The target was a dinitrogenase iron-molybdenum cofactor biosynthesis domain-containing protein from Bacillota, possibly just one domain of it.

Target sequence: MNIAVAADGQNLNSEVSEQFNSCNYLLIVNMNNSNIIAIKNGDDLSEEKLANEVINYDCEAIITGKLNSTAFEILTAACVTRYFGVGYSVETALNLMEQQLLKYIKNPEGTDKCEGHHHKH

Starting nanobody, numbered sequentially along the chain: QVQLQQSGGGLVQAGGSLRLSCAASGRTSDINGVGWFRQAPGKEREFVGGIAFLRNRKTYADSVRGRFTISRDDAKATVYLQMNSLKPEDTAVYYCATNTGLIYSLSESDMDIWGQGTQVTVSS

The two are predicted to dock like this:
């Protein structure tokens, strides 16, 4: 089971990023073996490409801050559960997600015509 | 930067015990786990066991399962390898390793920071 985390650093002590599109790293965490892949958010990555990485790694969920409508729509269409994790370290946010204590991200812009899907796990 | 300093090891009779230490210094928040590897003379280096700090997941090679135990002292940034019921075939140089790069796993190929190595010799 892979979980994506938009983060300001590449390790478990890093903070969840306040905004998905401006995170420093997208972390792909395998919850079964604890492997981590850190994808650097460089100048050549668009919000679309970053959201597609979440899908490319078969992530069931993402933990992040604010999602703009483009990323929200891409992730919702792929049935990726979206959790709001601002204020926590990567490790703490992952623990809270497993305990079902993180809130879901609603449509943050209110500019698209559908709300998308929410999946409870 | 992260540095790993090893201690422990030595000569022990078969059936005996040893504890190896792997102390991290420097930017210790940059590591997400520690792996233990060993290399006997004339053989390739092999995985012994490791700990991922996420959920404190411990993994052991089949050859040492039930005899070796990994533990962690977070306050000292130190990981230990407790080796019990030692056999002559456990004789090797033991290394601890970690990674600070973009990929973290317990795989040897992902390790970029290595301790200096500690000789363990088990006499029959």
């Amino acid at each position: 089971m892979n979980i994506a985390v938009a983060a300001d650093g590449q390790n478990l002590n890093s903070e969840v990023s306040e905004q998905f599109n401006s995170c420093n790293y997208l972390l792909i965490v395998n919850m079964n073996n604890s492997n981590i892949i850190a994808i650097k958010n460089g100048d050549d990555l668009s919000e679309e490409k970053l959201a597609n990485e979440v899908i490319n790694y078969d992530c069931e969920a993402i933990i992040t801050g604010k999602l703009n409508s483009t990323a929200f729509e891409i992730l919702t269409a792929a049935c990726v559960t979206r959790y709001f994790g601002v204020g926590y370290s990567v490790e703490t946010a992952l623990n809270l997600m497993e305990q079902q204590l993180l809130k879901y991200i609603k449509n943050p812009e209110g500019t698209d015509k559908c709300e998308g899907h929410h999946h409870k796990h | 930067q992260v540095q790993l300093q090893q201690s422990g090891g030595g000569l022990v009779q078969a059936g005996g015990s040893l504890r190896l230490s792997c102390a991290a210094s420097g930017r210790t928040s940059d590591i997400n786990g520690v792996g233990w590897f060993r290399q006997a003379p004339g053989k390739e280096r092999e995985f012994v066991g490791g700990i991922a700090f996420l959920r404190n997941r411990k993994t052991y090679a089949d050859s040492v399962r039930g005899r070796f135990t990994i533990s962690r002292d977070d306050a000292k940034a130190t990981v230990y390898l407790q080796m019990n019921s030692l056999k002559p075939e456990d004789t090797a140089v033991y290394y601890c390793a970690t990674n600070t790069g973009l990929i973290y796993s317990l795989s040897e190929s992902d390790m970029d920071i290595w301790g200096q190595g500690t000789q363990v010799t088990v006499s029959s």

All structures and changes in binding described here were computed, and none was checked by experiment.

We begin in CDR3 with S105T, which was predicted to boost binding. The starting nanobody could not be placed reliably on the target, but this design could, with T105 resting against the target's N35. Threonine keeps serine's hydroxyl and adds a methyl group, which may have improved the fit or favored an extended backbone. This design became the template.

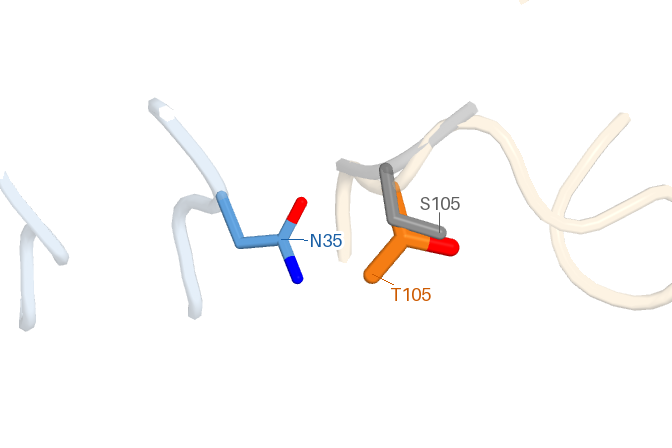
S105T beside the target's N35, with the old side chain gray, the new one orange and target residues blue. Here and below, any dashes link polar atoms that lie close in one sampled model; the discussion ignores those that don't recur across predictions.

R55K, in CDR2, was expected to help. The arginine had formed a salt bridge with the target's E98 and a hydrogen bond to the backbone of its M31. Lysine kept only the salt bridge, while the binder's R57 gained hydrogen bonds to that same M31 backbone and to the target's S34. Perhaps the slimmer lysine made room for its neighbor. The mutation joined the template.

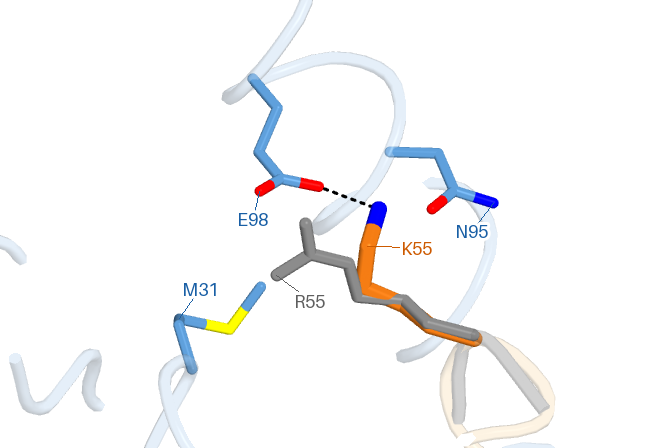
R55K with the target's M31, N95 and E98.

Back in CDR3, L106G was predicted to diminish binding sharply. The leucine had only grazed the target's N35, yet the glycine design had no dependable placement. So light a contact hardly explains this, though glycine may have loosened the loop. L106 stayed.

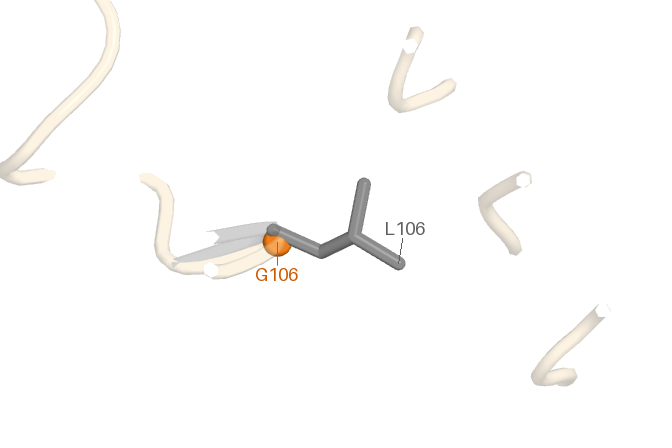
L106G laid onto the template's pose, with no target residue near enough to draw.

With I103F, also in CDR3, the nanobody was far less likely to bind, by the model. Isoleucine had just brushed the target's I36, and with the aromatic ring the complex became uncertain. The contacts offered no clear reason, and the template was unchanged.

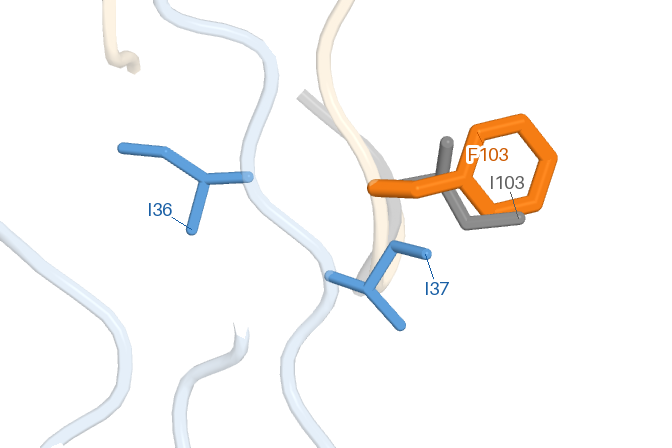
I103F near the target's I36 and I37.

One residue earlier, L102V was predicted to be severely damaging. L102 had lain against the target's Y25 and A38, and its backbone had hydrogen-bonded to that of A38. With valine, no reliable binding mode emerged. The shorter side chain probably could not reach Y25, so leucine was retained.

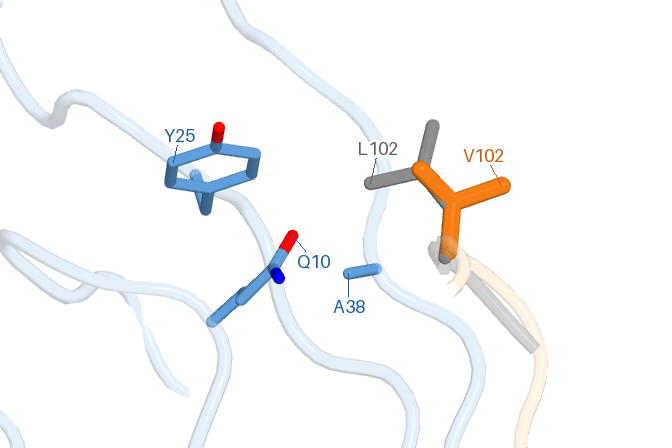
L102V with the target's Q10, Y25 and A38.

In CDR2, L54A was expected to hurt badly. This leucine had nestled among the target's L12, S34 and L94, with a backbone hydrogen bond to S34. Alanine left the pose in doubt, presumably because a lone methyl group could not fill that largely hydrophobic patch. The mutation was dropped.

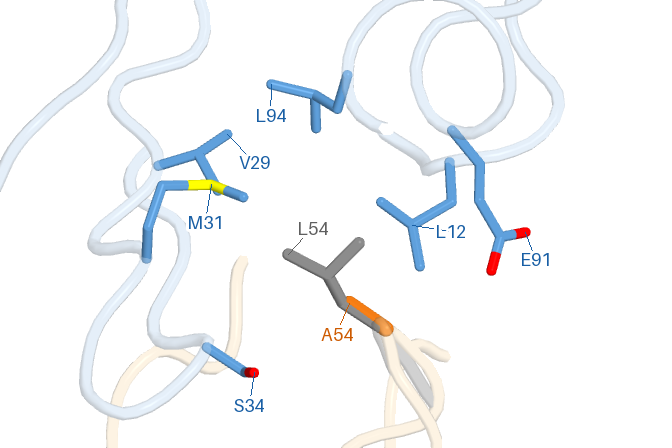
L54A laid onto the template's pose, among the target's L12, V29, M31, S34, E91 and L94.

L102Q was predicted to diminish binding greatly. Glutamine offered more reach than valine, but it put a polar amide where leucine had met the target's Y25 and A38, and the model found no convincing arrangement. Length alone was apparently not enough, and the template kept L102.

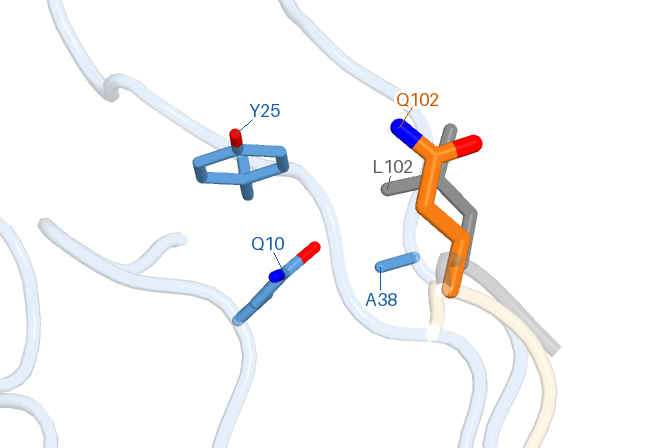
L102Q with the target's Q10, Y25 and A38.

The same exchange in CDR2, L54Q, made the design much less likely to bind, by the model. Leucine's fit against the target's L12, S34 and L94 gave way to an uncertain complex. Taken with the alanine result, this suggested a need for both bulk and nonpolar character. L54 remained.

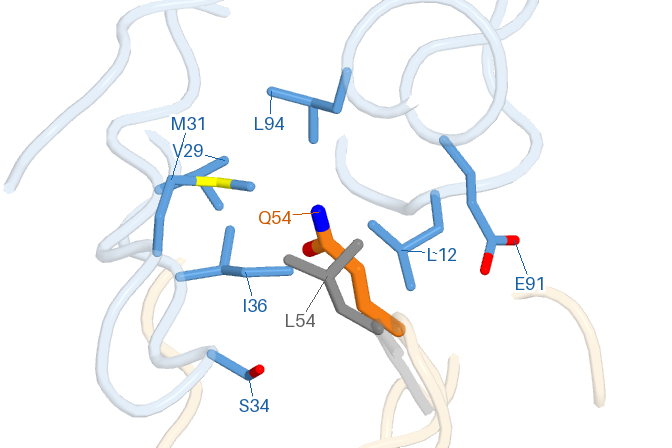
L54Q laid onto the template's pose, among the target's L12, V29, M31, S34, I36, E91 and L94.

Turning to CDR1, N32Y was predicted to be highly damaging. The binder's N32 had sat against the target's N11, L12 and I36 and hydrogen-bonded to the L12 backbone. The tyrosine design could not be positioned with any certainty. Its ring was probably too large for the space and unable to reproduce the amide's bond, so asparagine stayed.

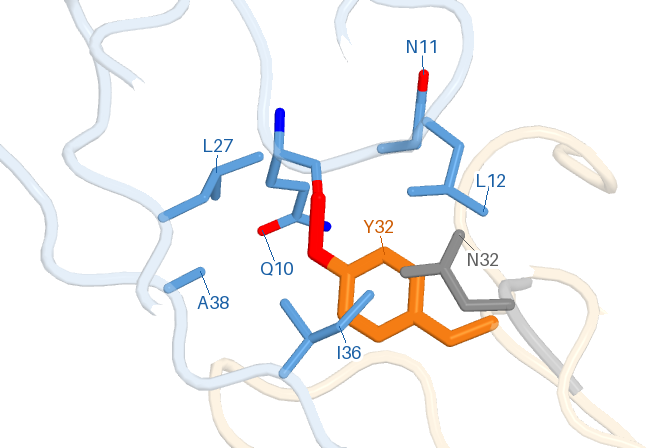
N32Y with the target's Q10, N11, L12, L27, I36 and A38.

F53M, in CDR2, was expected to hurt considerably. Phenylalanine and methionine both merely skimmed the target's L12 and E91, so the contacts did not account for the difference. The ring may have supported the binder's own loops. The template kept it.

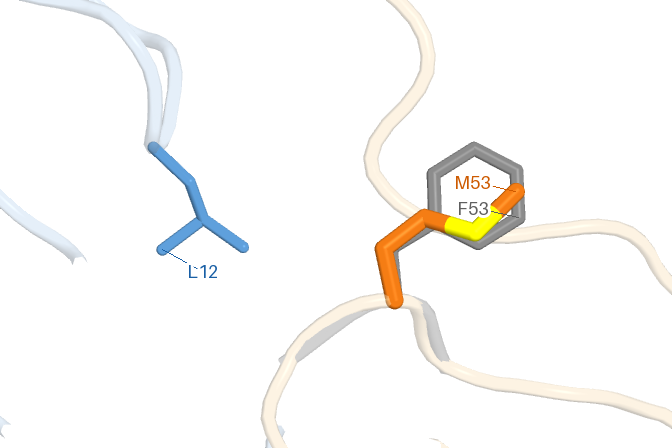
F53M beside the target's L12.

In CDR3, Y104H was predicted to be advantageous. Like tyrosine, histidine hydrogen-bonded to the target's Q10, leaned on I36 and paired with the I36 backbone, although it no longer pressed against Q10. The surroundings shifted too. The binder's T100 and G101 lost their backbone hydrogen bonds to Q10, its N32 gained a bond to the Q10 backbone, and its I103 settled against the target's I37. The smaller ring may have let the loops seat more comfortably. This design became the template.

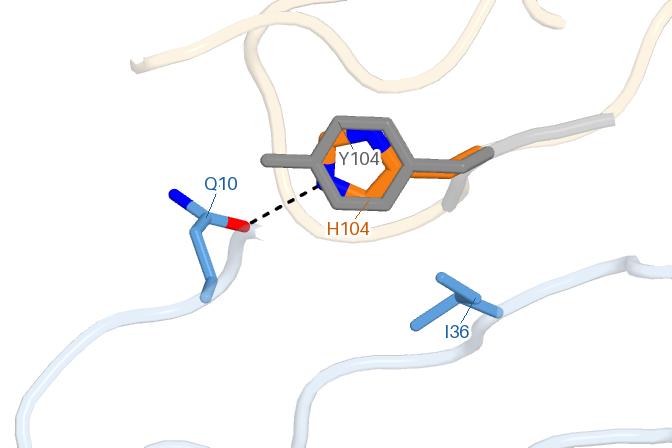
Y104H with the target's Q10 and I36.

D30N, in CDR1, was predicted to be tolerated, leaving binding about the same. Either residue made only glancing contact with the target's N11, so the negative charge seemed to matter little. The binder's I103 lost its contact with I37, at no evident cost. The mutation was not carried forward.

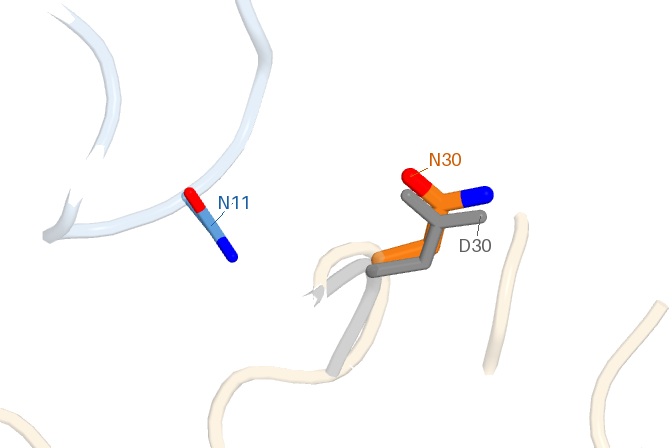
D30N beside the target's N11.

I103W was predicted to diminish binding. Tryptophan lay against the target's I37 just as isoleucine had, so its larger surface found no new partner. As with phenylalanine, a rigid ring may have been awkward here, though the contacts did not show why. The template stood.

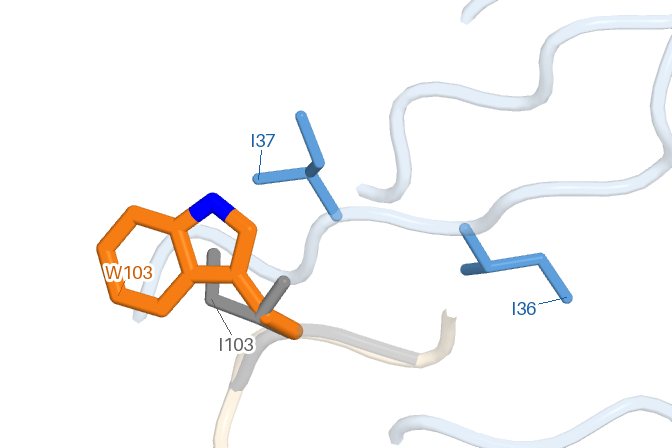
I103W near the target's I36 and I37.

With L102I, the design was far less likely to bind, by the model. Isoleucine preserved the backbone hydrogen bond and side-chain contact with the target's A38 but lost Y25. The binder's N32 and H104 also lost their hydrogen bonds to the target's Q10, and I103 came off I37, while T100 regained its backbone bond to Q10. Since valine, glutamine and isoleucine all fared poorly, the site seemed to require leucine's shape as well as its hydrophobicity. Leucine stayed.

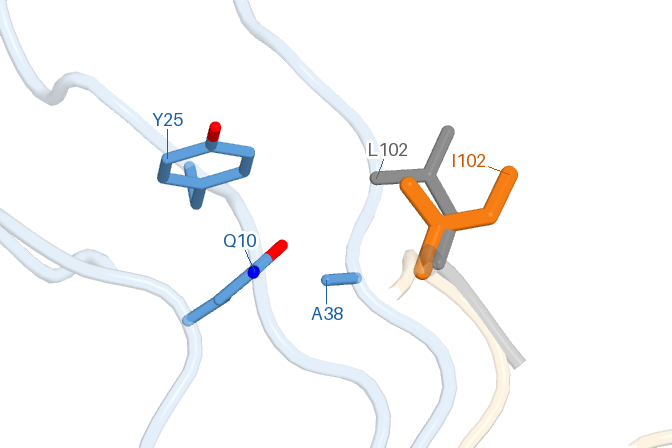
L102I with the target's Q10, Y25 and A38.

I103R was expected to help. Arginine rested on the target's I37, as isoleucine had, and formed no new salt bridge or hydrogen bond, so the contacts left the gain unexplained. Its flexible stem could plausibly cover I37 while its charged tip stayed in water, an option the aromatic rings lacked. The template took this mutation.

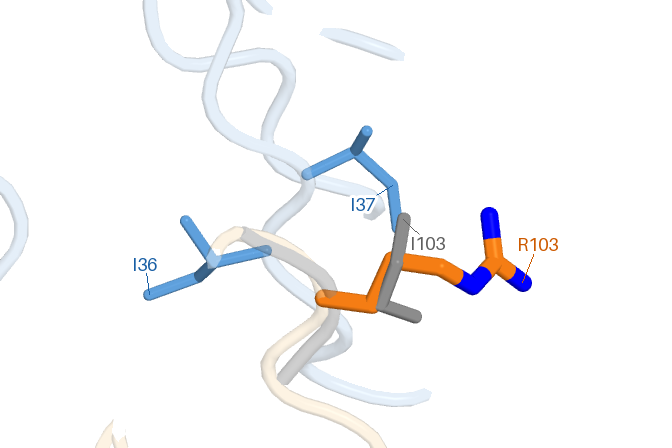
I103R near the target's I36 and I37.

F53D was predicted to be very damaging. Phenylalanine had been only loosely in touch with the target's L12 and E91, but with aspartate no trustworthy pose remained. A negative charge near E91 may have been unwelcome. However, neutral methionine had also done badly, which pointed to loss of the ring as the shared problem. F53 was kept.

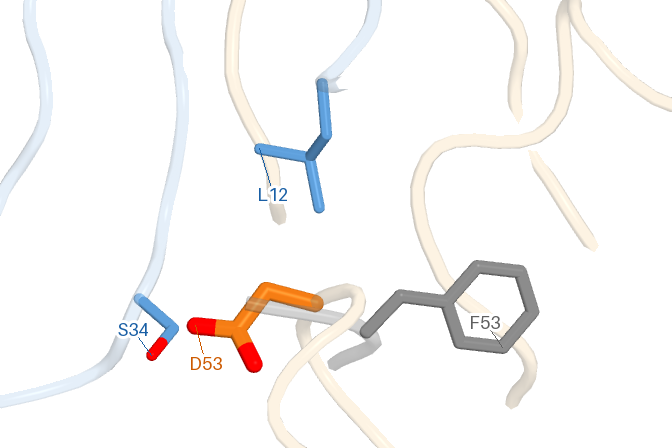
F53D laid onto the template's pose, near the target's L12 and S34.

The best design overall therefore carried R55K/I103R/Y104H/S105T. By the model, it was far more likely to bind than the starting nanobody, and its interface was predicted with confidence.

Final sequence: QVQLQQSGGGLVQAGGSLRLSCAASGRTSDINGVGWFRQAPGKEREFVGGIAFLKNRKTYADSVRGRFTISRDDAKATVYLQMNSLKPEDTAVYYCATNTGLRHTLSESDMDIWGQGTQVTVSS

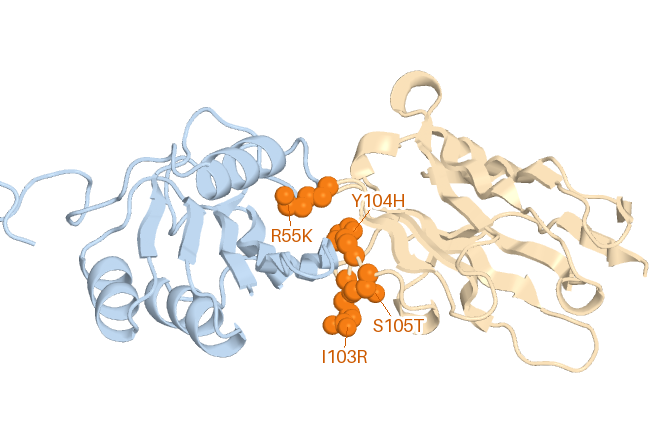
The whole final complex, with the target pale blue, the binder pale orange and the side chains that differ from the start as orange spheres.

So what did this target want from a binder? The predictions favored a CDR3 running along the target's strand from N35 to A38, held by backbone hydrogen bonds from the binder's positions 102 and 104. They favored leucine at 102 to reach Y25, flexible arginine at 103 over I37, compact histidine at 104 between Q10 and I36, and threonine at 105 against N35.

In CDR2, they favored leucine at 54 for the patch formed by the target's L12, S34 and L94, and lysine at 55 opposite E98. Alongside these, the binder's R57, which was never varied, hydrogen-bonded to the target's S34 and to the backbone of the target's M31 and N32. In CDR1, the small amide of the binder's N32 bonded to the backbone of Q10 and L12, while the backbone of its S29 bonded to N11.

The predictions argued against shortening or adding polarity to the leucines at 54 and 102, against beta-branching at 102, and against large aromatic rings at 32 or 103. They also favored keeping F53 and L106, a reminder that a residue with little direct contact is not necessarily free to change.